A tryptophan on one of the target's helices offers a broad aromatic surface to a binder, close to a proline and to the tyrosine of an exposed strand. The target is a DUF4262 domain-containing protein from Cellulomonas, possibly just one domain of it, and the binder is a 91-residue minibinder.

Target sequence: MRTHEDHALRGEIELYGWALQYVVGARLATSFGYTAGLHLRDLPELVDAGLPPEQAWLVLDDVAGRATAGLALDDGAVVGDLPLGLHARLVAVEDTTELHRARALTGSPDRLRALHLDLSVA

Starting binder: RIYMETDDGYEFEVDDNGNYAVINEDKLDKDTLEKILKQLLNVTESKKIIRLIKKVKKKIKKMSIEEIIKLIAKLIYLLFGGEIDEDDFFN

Predicted structure:
Amino acid sequence: MRTHEDHALRGEIELYGWALQYVVGARLATSFGYTAGLHLRDLPELVDAGLPPEQAWLVLDDVAGRATAGLALDDGAVVGDLPLGLHARLVAVEDTTELHRARALTGSPDRLRALHLDLSVA
Amino acid sequence: RIYMETDDGYEFEVDDNGNYAVINEDKLDKDTLEKILKQLLNVTESKKIIRLIKKVKKKIKKMSIEEIIKLIAKLIYLLFGGEIDEDDFFN
Repeated sequence: MRTHEDHALRGEIELYGWALQYVVGARLATSFGYTAGLHLRDLPELVDAGLPPEQAWLVLDDVAGRATAGLALDDGAVVGDLPLGLHARLVAVEDTTELHRARALTGSPDRLRALHLDLSVA
Repeated sequence: RIYMETDDGYEFEVDDNGNYAVINEDKLDKDTLEKILKQLLNVTESKKIIRLIKKVKKKIKKMSIEEIIKLIAKLIYLLFGGEIDEDDFFN
């Protein structure tokens, strides 16, 4: 089952610290982006919903970059000055089953932590 | 590399050189590919991308499965901020 695709994903994570994924749902509101690989740094994965693909990735990249630079990512925290004039409240994700690539990177997928970015216009 | 999946489990990987891979490619049929095009339509407000999706949908009955997948990969690349001239899209 492991292929060159799996190797490329792991290489991207080693080089940049995380990879970005997008899941297309039936509507924009149910479509979401997420990170894969932040958990290897003992950080929660990040999720944002309701944005088109490029915008979802832009926001996730910004927050992931801050987290790897030392910003504390706690349930309930507020992160301001995001791209697109946004701010986010971080909300613990109870069910990570849809984060397929992030779960595939860990031997303990039931322990995977994730935070949803509850986005608002500032 | 761009990683995108549909909510029913089809996974696309697309790079900026035009290479792509599809998980479960052998399960794809034209009805499924048309559903995927509709899902892509729902996540963009770009007039260019919308126009291209509609053109693919009009021609889908005359295309092979492989041709449609190649065009979907190009649409995914565009959705993530890639650049393809509209005149070159079907080439």

That tryptophan is the target's W57, and its neighbors are P53 and Y22. At the start, the binder's first strand pairs with the target backbone at Y22 and V24, while its helices lie against P53 and nearby residues. All complexes here are models, and every binding outcome is a prediction drawn from them. Each round applies changes to the binder and compares the result with the best design so far.

## Round 1: Strand and helices

E5A+V43E+F80L is strongly disfavored by the calculation. Binder E5 had hydrogen bonded to target H100, V43 had rested against target L28 and P53, and F80 against target Y22, P53 and W57. The variant yields no reliable binding arrangement. Placing a carboxylate among nonpolar groups may be costly, but the changes cannot be judged separately.

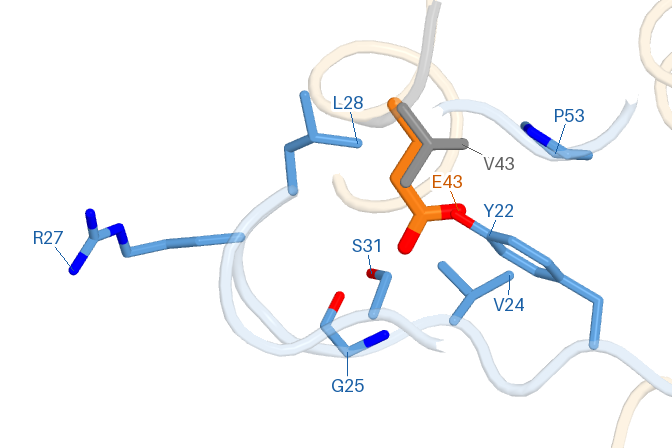
V43E near target Y22, L28 and P53, with the variant laid onto the earlier pose (old side chain gray, new orange, target residues blue). These views use one predicted model apiece and draw its polar contacts as dashes; the description keeps to bonds found in a majority of the models.

## Round 2: Tryptophan at 80

F80W is predicted to be damaging. The larger ring keeps phenylalanine's partners and also reaches target L20 and Q21, but binder I2 loses target W57. The extra bulk may disturb the surrounding fit, so touching more residues need not help.

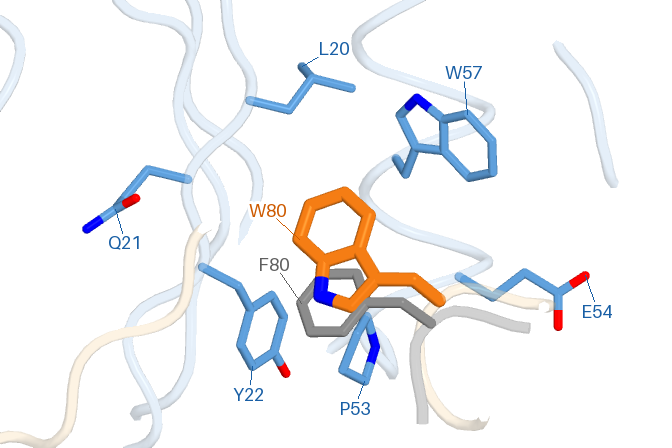
F80W with target L20, Q21, Y22, P53 and W57.

## Round 3: Valine at 80

The calculation strongly disfavors F80V. Valine still meets target W57 but gives up Y22 and P53. It is nonpolar, yet probably too short to span the patch.

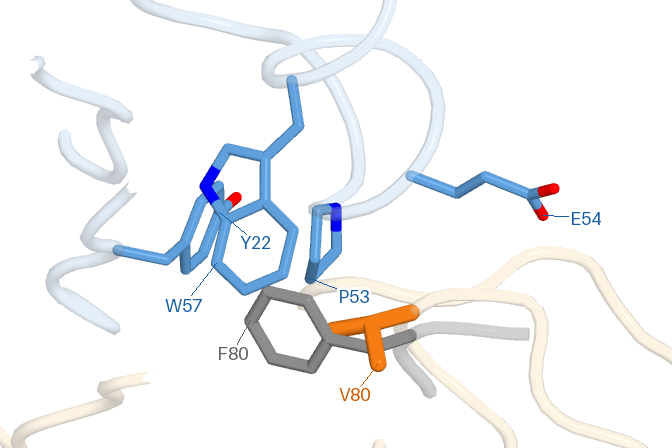
F80V with target Y22, P53 and W57.

## Round 4: The third strand

A21D is predicted to be tolerated, scoring no clear gain, and is not kept. Neither side chain makes lasting contact with the target. New packing elsewhere, of binder Y3 against target E12 and binder E11 against target R101, brings no evident benefit.

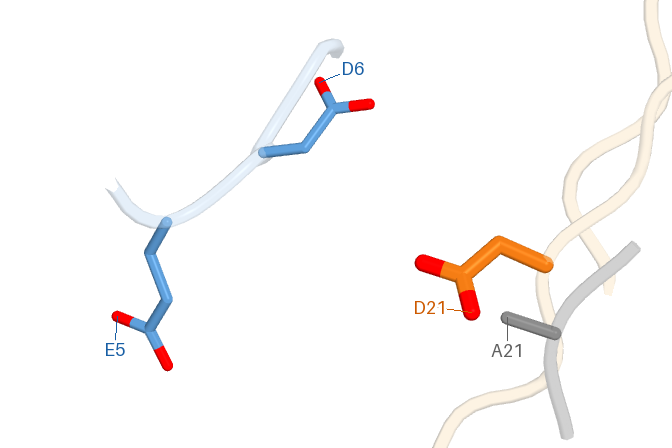
A21D with target E5 and D6.

## Round 5: Lysine at 4

M4K is disfavored by the calculation. Methionine lay against target Y22 and V24. The binder now docks differently, with lysine forming a salt bridge to target E5 but approaching the similarly positive R101. The ion pair apparently does not make up for the lost nonpolar packing.

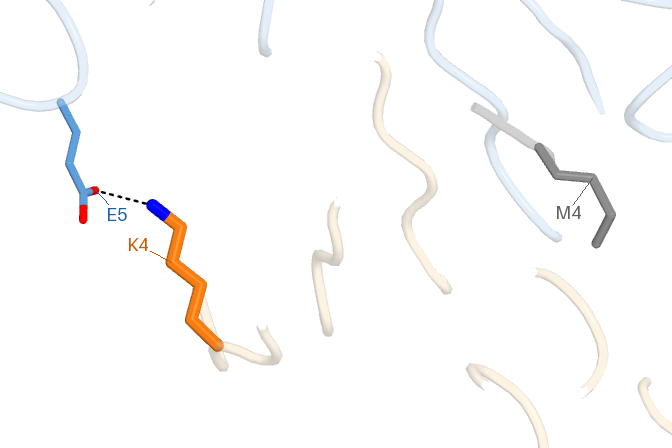
M4K near target E5, with the old binder laid onto the new pose.

## Round 6: Asparagine at 80

For F80N, the prediction is damaging. The small amide leaves target Y22 and only grazes P53, E54 and W57, while binder E5 and D7 lose packing along the target strand. The contacts do not explain why it fares less badly than valine.

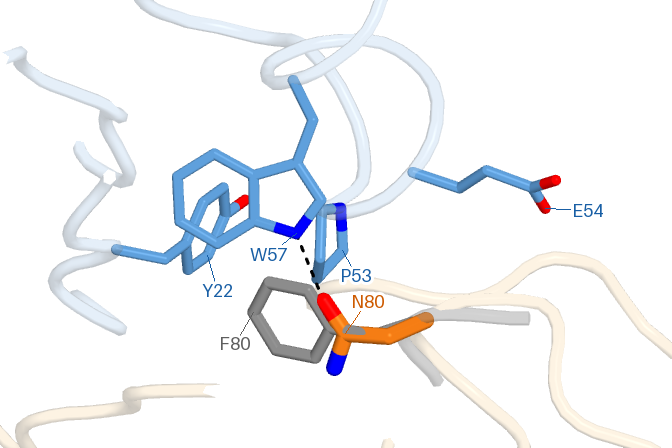
F80N with target Y22, P53, E54 and W57.

## Round 7: A loop isoleucine

I23D is favored by the calculation and becomes the best design so far. Neither residue engages the target consistently. Binder N42 gains packing against target R27, but it also did so with F80N, so the contacts leave the improvement unexplained.

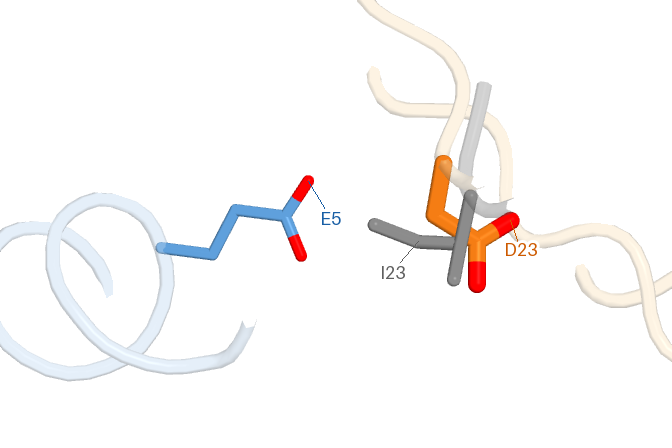
I23D with target E5.

## Round 8: Across the sheet

E5M+E11D+A21S is predicted to be advantageous, and all three changes join I23D. Binder M5 preserves the backbone pairing and lies against target V23 and H100, replacing the hydrogen bond to the histidine with packing. The shorter binder D11 keeps the salt bridge to target R101 and adds a hydrogen bond to Q21, while binder S21 stays clear of the target. Better packing and polar bonding could both contribute, but neither is isolated.

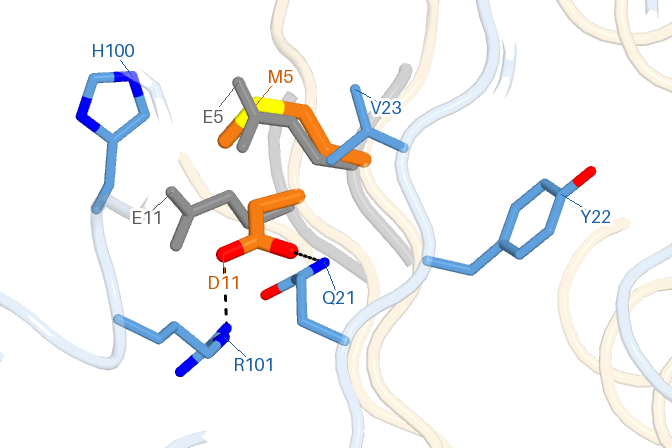
E5M+E11D with target Q21, V23, H100 and R101.

## Round 9: Leucine and methionines

The calculation strongly disfavors D11L+L79M+F80M. Binder L11 touches target R101 but can form neither the salt bridge nor the bond to Q21. Binder M79 still reaches target P53, whereas M80 retains only W57, and the binder moves. Both polar and aromatic losses may matter.

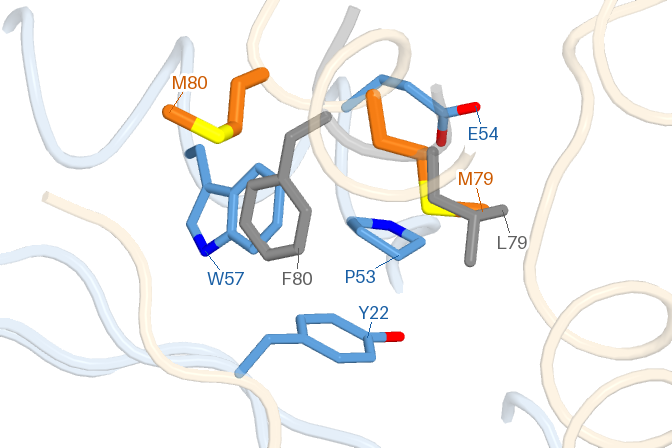
L79M+F80M with target Y22, P53, E54 and W57.

## Round 10: The amino terminus and first helix

R1Q+Y3W+Q39M is predicted to be damaging. Binder Q1 adds hydrogen bonds to target E12 and W18, and M39 settles against target V24. However, binder Y3 had touched target L9, Q21 and R101, bonded to E12 and paired with Y22, whereas W3 meets only L20. That loss plausibly outweighs the gains.

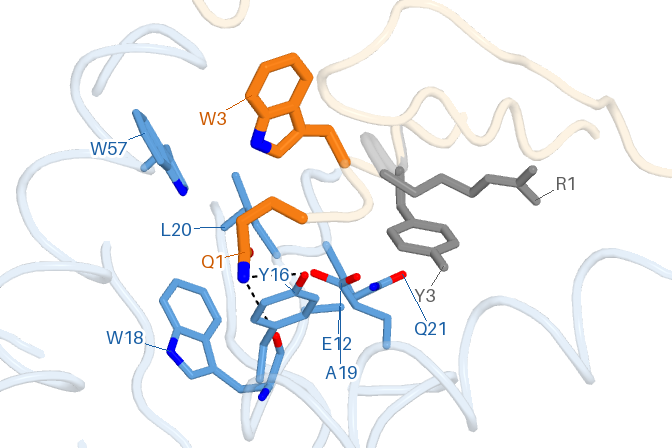
R1Q+Y3W with target E12, W18, L20 and Q21.

## Round 11: Leucine at 80

On its own, F80L is strongly disfavored by the calculation. Leucine holds target P53 and W57 but misses Y22, and binder Y3 loses contacts too. A branched side chain seems a poor substitute for the flat ring, which may partly account for round 1.

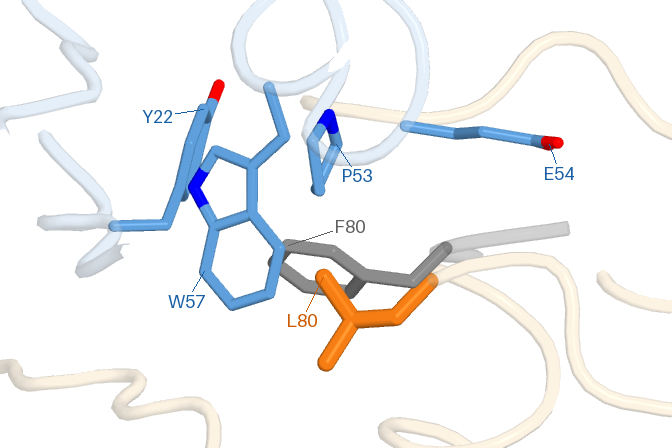
F80L with target Y22, P53 and W57.

## Round 12: The second strand and position 80

D11T+E13M+F80M is predicted to be damaging. Binder T11 keeps only a hydrogen bond to target R101, and M13 touches target E5, so the salt bridges to the arginine disappear. In a displaced complex, binder M80 again reaches just W57. Relieving the like-charge encounter of binder E13 with target E5 apparently cannot compensate.

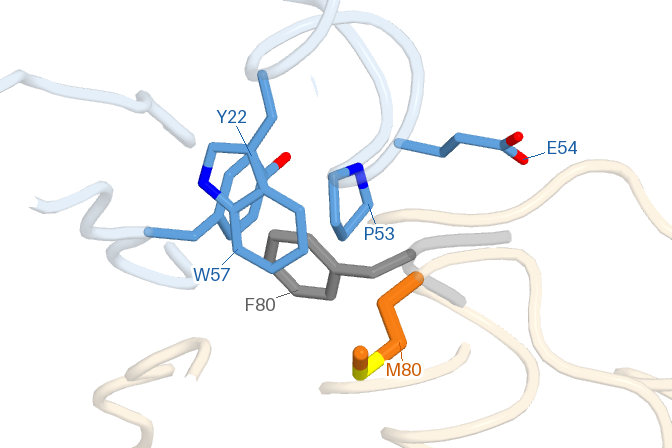
F80M with target Y22, P53 and W57.

## Round 13: Charges and an alanine

The calculation disfavors E13R+L79A+G81D. Binder R13 now pairs with target E5 but faces R101, exchanging one likely repulsion for another. Binder A79 trades target P53 and E54 for W57, and D81 finds no stable partner. The binder also repositions, further obscuring each change's share.

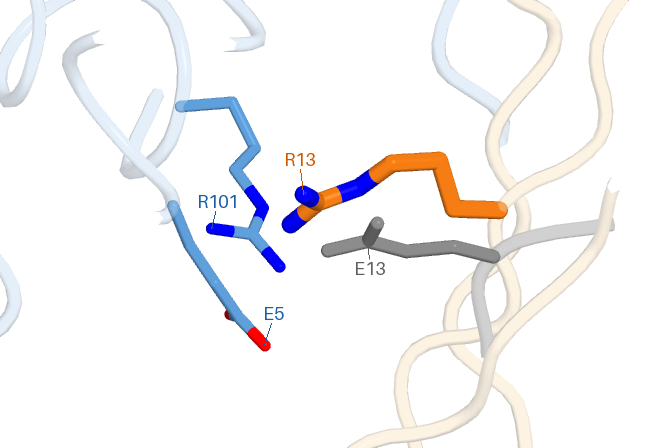
E13R with target E5 and R101.

## Round 14: Aspartates and a tyrosine

Y3D+T6Y+N42D is predicted to be highly damaging. The binder slides, and its Y6 takes up backbone pairing with target Y22 and V24. Binder D3 merely brushes target L20, and D42 loses asparagine's hydrogen bond to the target A26 backbone. Aspartate lacks both the ring and the amide donor, a likely part of the cost.

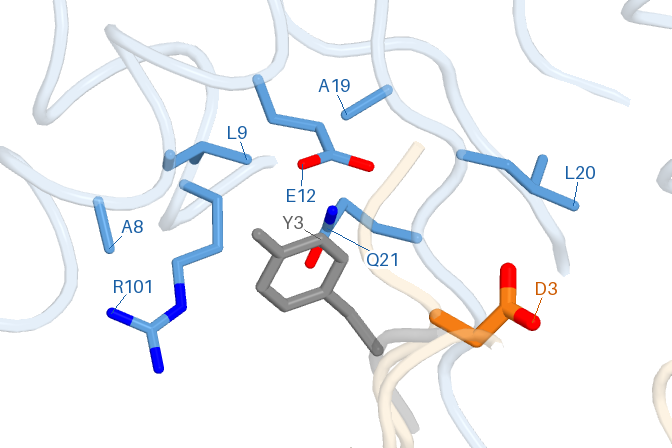
Y3D with target L9, E12, L20, Q21 and R101.

## Round 15: Tyrosines and an arginine

D7Y+D11Y+F80R is strongly disfavored by the calculation. Binder Y7 gives up target G25 and hardly reaches V24, while Y11 leans on target R101 without aspartate's charge pairing. Binder R80 keeps only target W57, and its charge probably suits this nonpolar patch poorly.

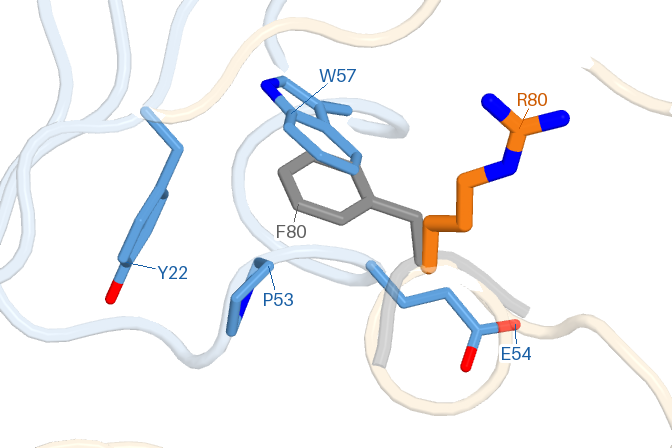
F80R with target Y22, P53 and W57.

## Round 16: A loop aspartate

D8N is predicted to be advantageous and is carried forward. Neither side chain has a regular target partner, but the binder settles into a new position. Its R1 gains a salt bridge to target E12 and packing against Y16 and W57, while its I2 leaves W57 and its Y3 leaves E12. The benefit appears indirect, and the contacts do not show why removing this charge moves the binder.

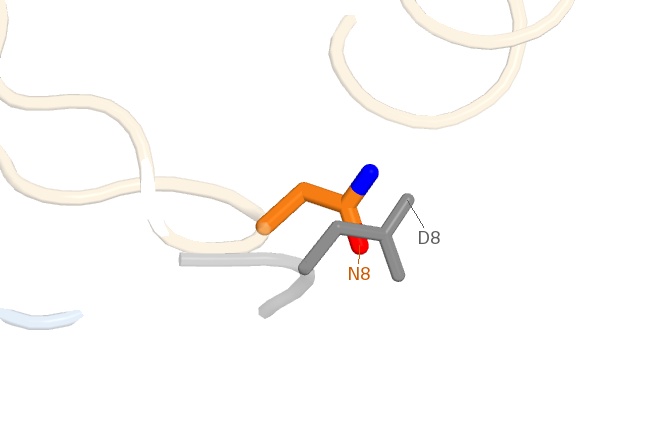
D8N, with no target residue close enough to be drawn.

## Round 17: Histidine at 23

The calculation disfavors D23H. Aspartate only skimmed target M1, whereas histidine touches and hydrogen bonds to target E5. Binder D7 loses target V24, but the contacts offer no clear reason for the preference for aspartate.

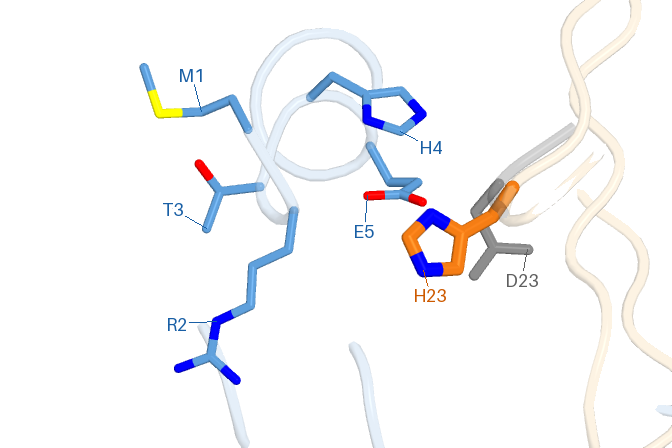
D23H with target M1 and E5.

## Round 18: Alanine at 79

L79A alone is predicted to be highly damaging. Leucine covered target P53 and made a backbone hydrogen bond with E54. Alanine loses both, bonding instead to W57 as the binder moves and its R1 loses target E12 and W57. The larger side chain probably helps seat the helix.

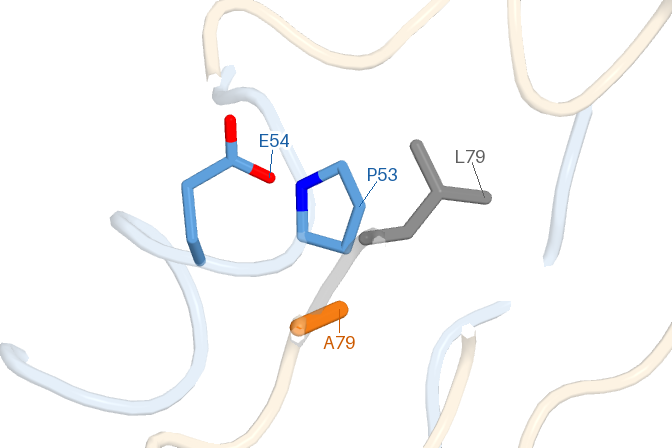
L79A with target P53 and E54.

## What the predictions favor

The overall best design comes from round 16. It carries E5M+D8N+E11D+A21S+I23D and is strongly favored over the start by the calculation, with a confidently modeled interface.

Final binder: RIYMMTDNGYDFEVDDNGNYSVDNEDKLDKDTLEKILKQLLNVTESKKIIRLIKKVKKKIKKMSIEEIIKLIAKLIYLLFGGEIDEDDFFN

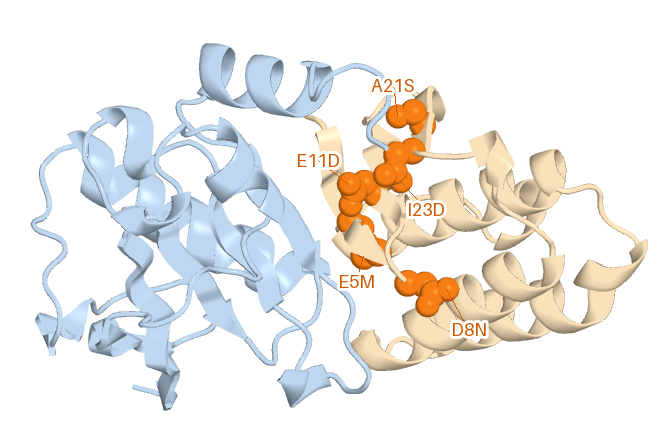
The final complex, with the target pale blue, the binder pale orange and side chains that differ from the start as orange spheres.

The predictions favor nonpolar coverage of target Y22, P53 and W57. Phenylalanine at binder position 80 spans this patch and beats every replacement tried, whether larger, smaller or polar. Leucine at 79 is preferred to alanine, and methionine at 4 to lysine. Binder V43 completes the patch, though it is never varied alone.

Beside it, the models favor backbone pairing with target Y22 and V24, supplied in the final design by binder M4 and T6. Binder N42 bonds to the target backbone at G25 and A26. Complementary charges line the edges: binder R1 meets target E12 and D61, binder D11 meets target R2, and binder E13 meets target R101. Evidence for these polar residues, and for binder Y3, comes only from combined changes.

The calculation argues against shrinking or charging the nonpolar anchors, and against accepting a change merely because it adds contacts. It also prefers asparagine at binder position 8 and aspartate at 23, so loops with little direct contact deserve attention.